Refining a minibinder against a bacterial response regulatory domain

The binder covers a surface built from helices and neighbouring loops of a bacterial response regulatory domain-containing protein. Valines, tyrosines and a proline offer places for nonpolar packing, while serines, acidic side chains and exposed backbone offer polar partners.

Target sequence: MNTILILDDEYVVRQSFADYFEDSLWRVVQAETAEQALDLLETEQPEVAIVDIRLPGIDGDEFIREAISRKKQLAFVICSGSPSYGVPSDLQQQMKVSEHFFRKPVTNFQELEQDALRIMKKSA

Starting minibinder, 66 residues: MKSIEEKLKEKAKEKAKRYIEELKKRGIEVDYELYYKKRKDRDIYQAALILPNGEKYNAQQLLALQ

Structure prediction before any mutation:
Amino acid sequence: MNTILILDDEYVVRQSFADYFEDSLWRVVQAETAEQALDLLETEQPEVAIVDIRLPGIDGDEFIREAISRKKQLAFVICSGSPSYGVPSDLQQQMKVSEHFFRKPVTNFQELEQDALRIMKKSA
Amino acid sequence: MKSIEEKLKEKAKEKAKRYIEELKKRGIEVDYELYYKKRKDRDIYQAALILPNGEKYNAQQLLALQ
């Protein structure tokens, strides 16, 4: 069973992802803040995270950098509501960070799931 | 005694009601309609969220309409 972490501070967005992945037979772990997500990495050991970039407190970019710094076996797919967002070059160089990112509102959850599966296998 | 189908429908209704409550806090009024689909050989009931004009959206799209 694949385990996915969903990091997004907006309930409607976070739960929409959770509903999709639960229906796809993933174990879903939810976090509202990067700080909460970092704590959950220690206990839940997700294989991939969907990361919202704009978060209260620590941003999603910083969450990814911290998780990599801690040497977690975790891959990342970035989700952003910002029309001008581009993946920072340091994250683009990370093998565990997907080069594809998804703009909110996400409508093609199957494409998102396929990318999550791809990046998990690349980093395994 | 509730059937497996009825339990699946009740779960989908509970999820829909929670979406409706959260969207209402944001000034978005929607109703729901259950639909069936088969996914990875599983029977799934989901809710479509419906605006008063009859248009259907997913929850993220509804949030973005503001």

At the outset, the binder's first helix lies along target residues E10 to D19. Its two strands meet target Y20 to L25, and its second helix sits between target V12 and the target's P105 to T107 loop. Every structure and outcome here reflects a computer's prediction of the interface, not a laboratory measurement. Each round makes replacements in the working design, the best binder so far, and is compared with it.

Round 1. K15->E/L63->H is predicted to bind far worse. Binder K15, in the first helix, forms a salt bridge with target D19, and binder L63, in the second, rests against target E10 and V12. The variant cannot be placed reliably, so its contacts are unknown. Glutamate may repel the aspartate, and histidine may suit the valine less well than leucine does.

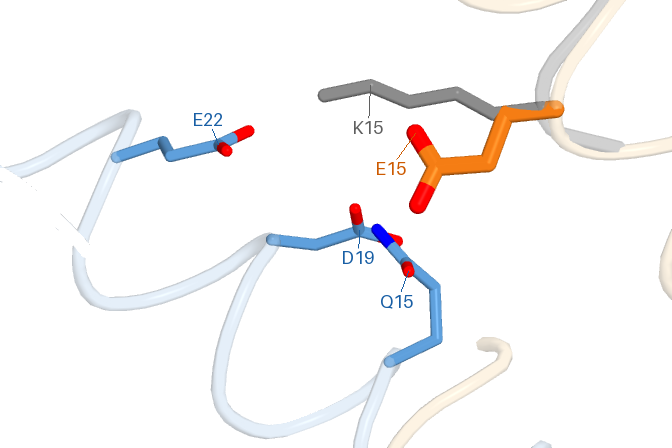
K15->E is overlaid on the earlier pose, with the old side chain gray, the new one orange and target Q15, D19 and E22 blue. In every panel, a dashed line is a polar contact in that particular model; the description keeps to bonds found in a majority of the models.

Round 2. The calculation strongly disfavors K15->L/Y19->F/R26->K/R42->K. Binder K15 and Y19 make polar contacts with target D19, R26 pairs with target E10, and R42 hydrogen-bonds to the backbone of target D23. Removing a charge and a hydroxyl while shortening both arginines may disturb too much of this network. No dependable pose emerges to show which replacement matters.

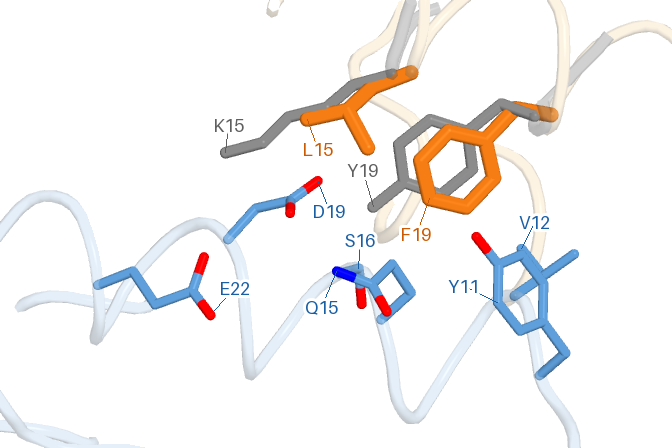
Y19->F and K15->L are laid onto the earlier pose beside target V12, Q15, S16 and D19.

Round 3. R18->F/L23->W/R26->H/Q60->W is predicted to diminish binding greatly, and the binder's placement becomes uncertain. The first three positions contact target Y11, V12 and E10, respectively. Binder Q60, in the second helix, nestles against target V13, P105 and V106 and hydrogen-bonds to target S16 and the V106 backbone. Tryptophan could crowd that niche, though any of the replacements may contribute.

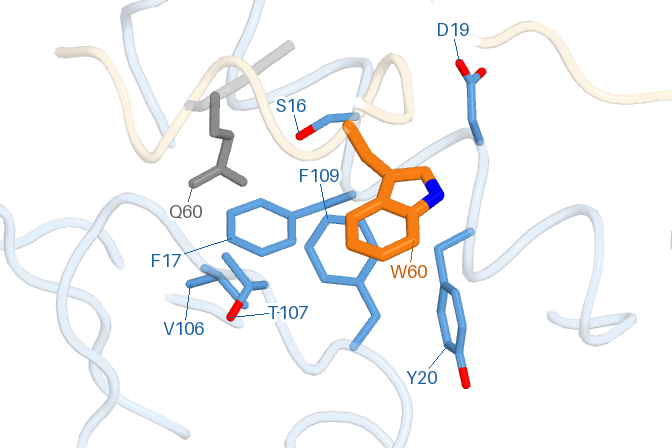
Q60->W is superimposed on the earlier pose near target S16, F17 and V106.

Round 4. With R18->F/R39->V/R42->E/Q61->G, predicted binding is much worse, and no clear arrangement is found. Binder R39, on the first strand, hydrogen-bonds to target Y20 and S24 and pairs with target E113, none of which a valine side chain can do. Glutamate at binder position 42 may also repel target D23, while glycine removes the side chain lying on target P105 and T107.

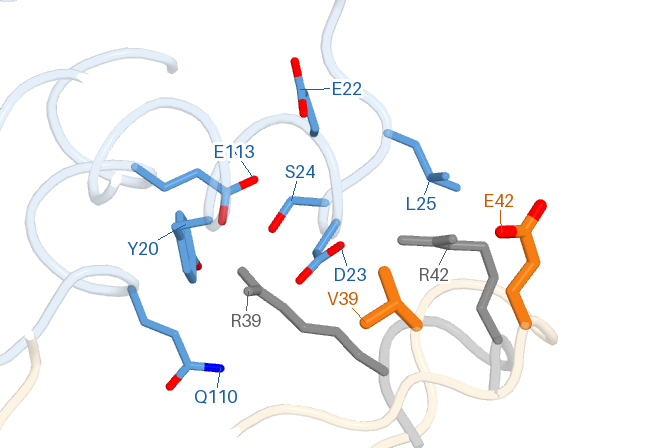
R39->V and R42->E are shown with target Y20, D23, S24, L25 and E113.

Round 5. R18->L/Q60->L is heavily disfavored by the calculation, so the starting sequence remains the working design. Binder R18 hydrogen-bonds to target Y11, and binder Q60 links target S16 to the V106 backbone. The variant has no trustworthy pose. Leucine's side chain can pack but cannot hydrogen-bond, which suggests that packing alone is insufficient at one or both sites.

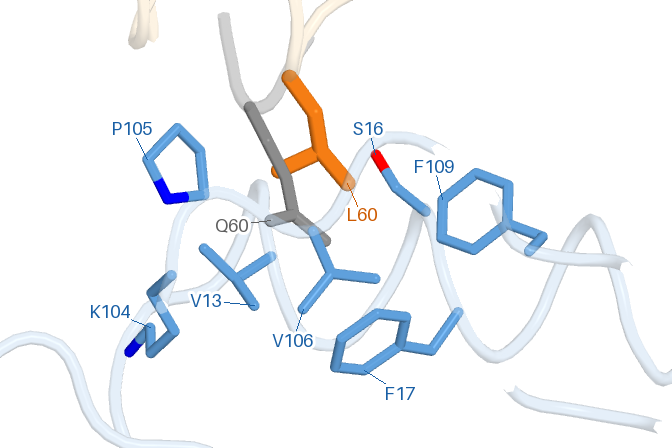
Q60->L appears among target V13, S16, P105 and V106.

Round 6. Y19->F/K40->A is predicted to bind better and becomes the working design. Binder F19 gives up tyrosine's hydrogen bonds to target D19 and the nearby backbone, and lies against target V12, Q15 and S16. In the binder's loop, A40 drops the salt bridge to target E113. Elsewhere, binder K15 and R39 lose their bridges to target D19 and E113. These losses do not explain the gain, though a nonpolar ring may sit more comfortably here. Y19->F also appears in round 2, so a losing combination need not condemn each member.

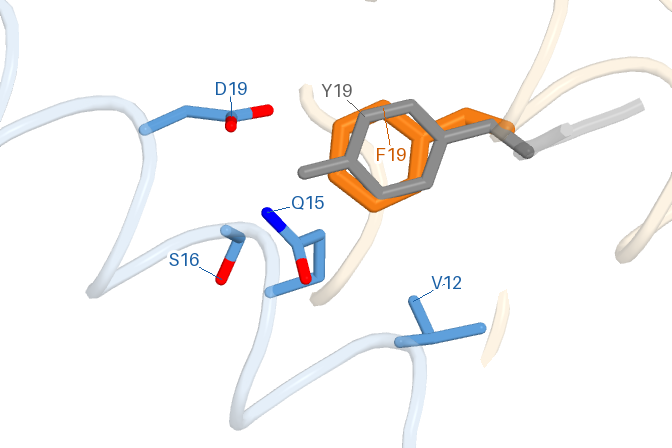
Y19->F faces target V12, Q15, S16 and D19.

Round 7. Q60->L/L63->Q is expected to diminish binding sharply. The pair exchanges polar and nonpolar side chains in the binder's second helix, and the complex is no longer well defined. Both may be mismatched: leucine goes where an amide bonds to target S16, and glutamine goes where leucine covers target V12.

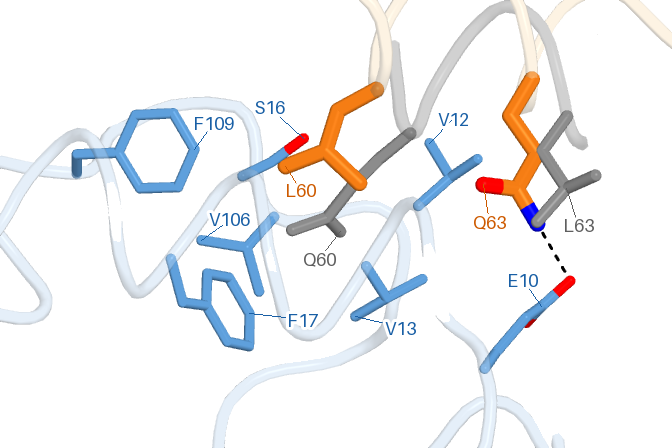
Q60->L and L63->Q are drawn beside target E10, V12, S16 and V106.

Round 8. For K11->R/K15->Y/F19->W/K37->P, the prediction is far worse binding, with no settled pose. Binder K11 only grazes target D23, and binder K37 has no lasting contact. Binder K15 now forms a salt bridge with target D23, which tyrosine cannot keep. Tryptophan may also be too large for the space beside target V12, and proline could distort the binder's first strand.

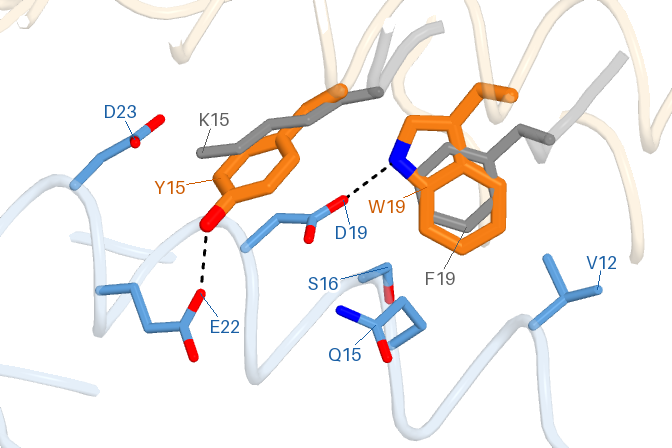
F19->W and K15->Y appear with target V12, Q15, D19 and D23.

Round 9. F19->Y/R26->A/R42->Y/Q61->H is strongly disfavored by the calculation. Alanine cannot keep binder R26's salt bridge to target E10, and tyrosine may not reproduce binder R42's bond to the target D23 backbone. Packing against the target's helix and loop could change too. With the new contacts unresolved, the restored hydroxyl at binder position 19 cannot be judged separately.

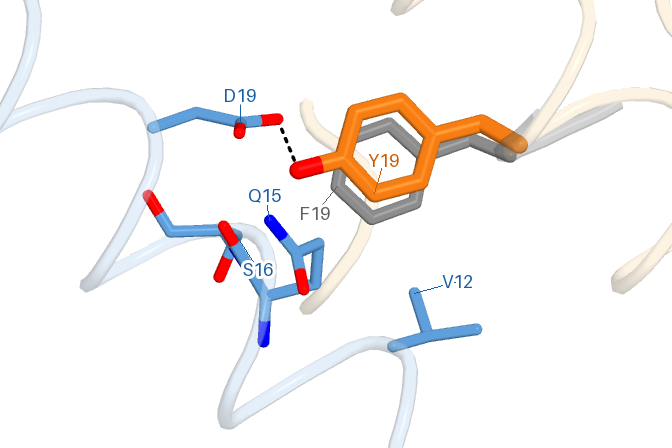
F19->Y is shown against target V12, Q15, S16 and D19.

Round 10. R39->N/L63->A is predicted to bind worse. Binder N39 still hydrogen-bonds to target Y20 and S24, so the shorter amide does much of arginine's job. Binder A63 keeps target V12 but no longer reaches target E10, and binder Q60 loses its packing against target V106. A looser fit along the second helix is a plausible cause.

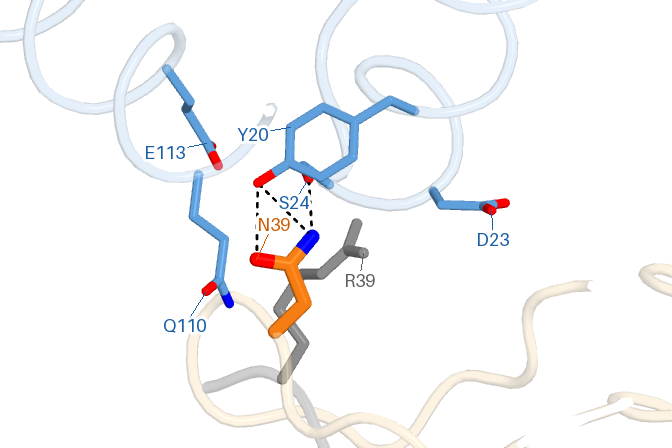
R39->N sits near target Y20, D23 and S24.

Round 11. Q60->L/A64->M brings a large drop in predicted binding and leaves the pose in doubt. Binder A64 lies against target P105, where methionine may lack room. Leucine again removes the amide that bonds to target S16 and V106. Its poor showing with different companions points to a need for binder Q60, although it is never replaced alone.

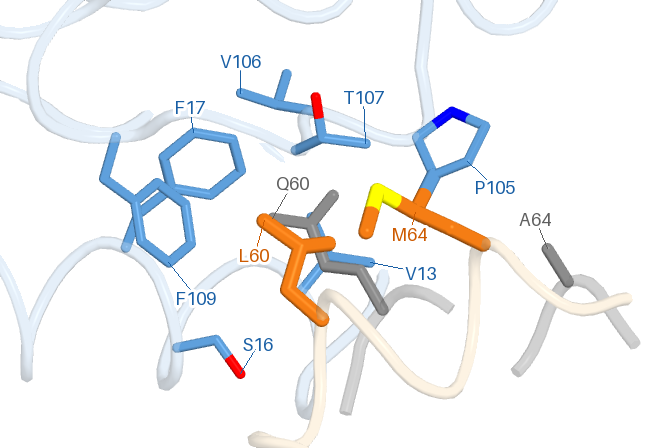
Q60->L and A64->M are pictured with target S16, P105, V106 and T107.

Round 12. The calculation favors K7->Q/Y36->P, and both replacements are carried forward. Neither position, in the binder's first helix and first strand respectively, makes a steady target contact before or after. Binder A40, however, now settles against target S24 and L25. Proline might reshape the strand and the loop beyond it, but the contacts do not establish which replacement is responsible.

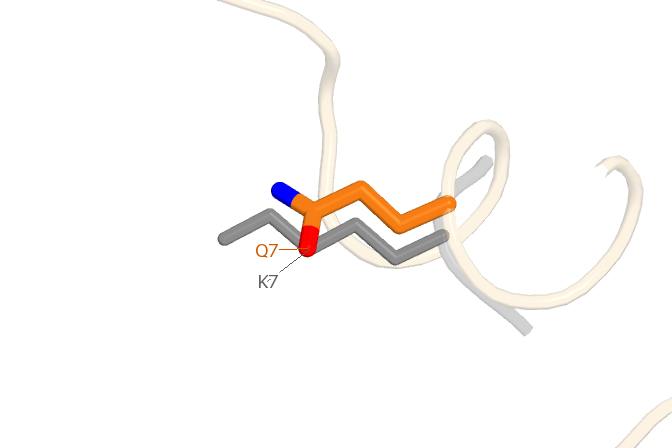
K7->Q is shown with no target residue close enough to draw.

Round 13. F19->Q/Q61->G is predicted to bind much worse. Binder Q19 touches target V12 and bonds to its backbone, but loses the ring's packing against target Q15 and S16. Binder G61 merely brushes target P105 and no longer meets T107, while binder N58 loses its hydrogen bond to the target V106 backbone. Binder L23 regains contact with target V12, apparently too little to offset thinner coverage of both helix and loop.

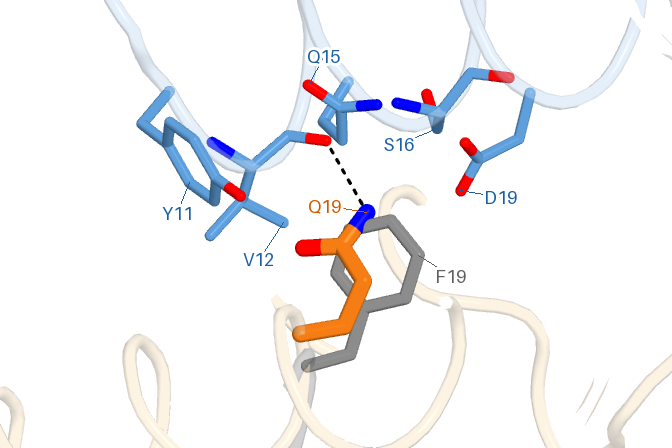
F19->Q is displayed beside target V12, Q15 and S16.

Round 14. E14->K/L23->F/N53->S/Q61->E is predicted to boost binding, giving a new working design. Binder L23 has no steady contact going into this round, whereas the larger F23 reaches target V12. Binder E61 keeps target T107 but leaves P105. Binder positions 14 and 53 remain without steady contacts, and binder R18 gains a salt bridge with target D19. The added packing and charge pairing could both help, though no replacement is isolated.

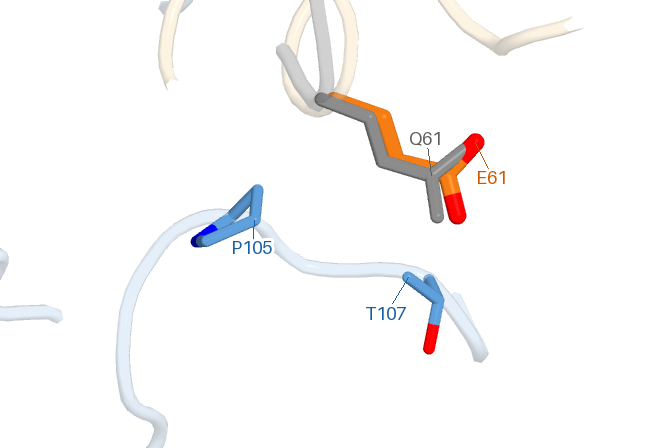
Q61->E lies next to target P105 and T107.

Round 15. The calculation disfavors F19->Y/F23->M. Binder Y19 recovers hydrogen bonds to target D19 and the backbone of target Q15 and S16, but stops packing against V12 and S16. Binder M23 still meets target V12, now joined by binder E22. The phenylalanines may simply cover this patch better, since a buried hydroxyl must give up bonds to water to make new ones.

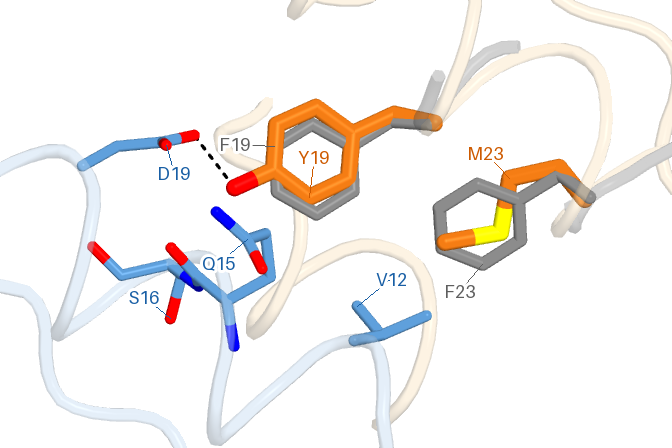
F19->Y and F23->M are drawn with target V12, Q15, S16 and D19.

Round 16. R18->L/A59->Y is predicted to diminish binding severely, so the working design stands. Leucine cannot keep binder R18's salt bridge to target D19. Binder A59, in the second helix, only skims target V12 and S16, and a tyrosine there may wedge the proteins apart. Both explanations are tentative because the variant's position is unresolved.

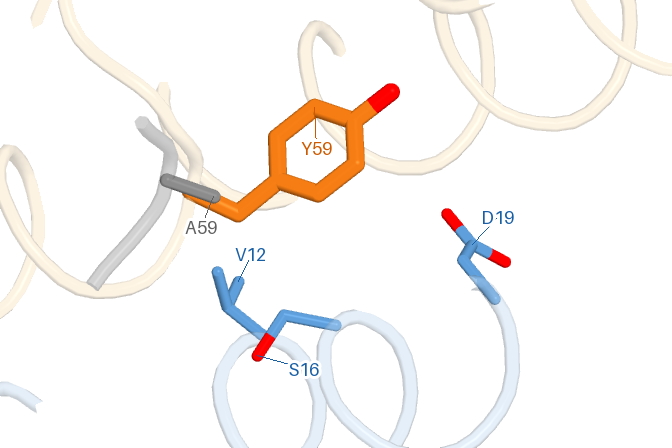
A59->Y appears near target V12, S16 and D19.

The best design overall comes from round 14 and is predicted to bind far better than the start, with a confidently modelled interface. It carries K7->Q/E14->K/Y19->F/L23->F/Y36->P/K40->A/N53->S/Q61->E.

Final sequence: MKSIEEQLKEKAKKKAKRFIEEFKKRGIEVDYELYPKKRADRDIYQAALILPSGEKYNAQELLALQ

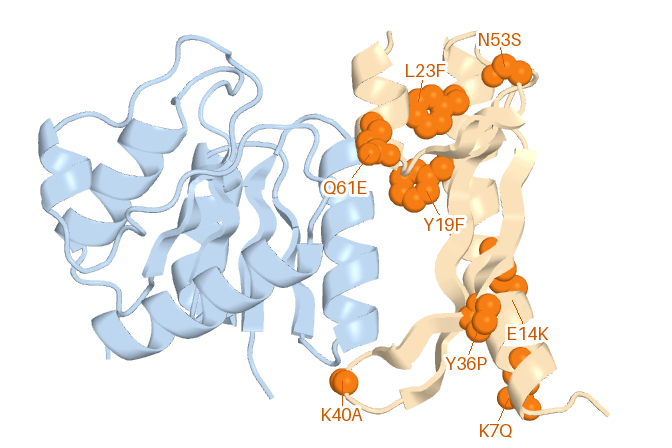
The whole final complex shows the target in pale blue, the binder in pale orange and the side chains that differ from the start as orange spheres.

Against this target, the predictions favor nonpolar cover for target V12, supplied by phenylalanines at binder positions 19 and 23 and leucine at 63. Beside that patch they favor glutamine at binder position 60, which packs while hydrogen-bonding to target S16 and the V106 backbone. Binder N58, E61 and the small A64 complete the contact with the target's loop. The acidic residues are met by positive side chains: binder K15, R18 and R26 pair with target D23, D19 and E10, respectively. Binder R39, A40, R42 and I44 cover the target from Y20 to L25, with R42 donating a hydrogen bond to the backbone.

Because the replacements come in groups, advice on single positions is an inference. The predictions disfavor combinations that replace binder Q60, remove the positive charge at binder position 15, 18, 26 or 42, put glycine at 61, or add bulk at 59 or 64. At binder position 19, they lean toward a plain aromatic ring over a larger or more polar side chain, even one that adds hydrogen bonds.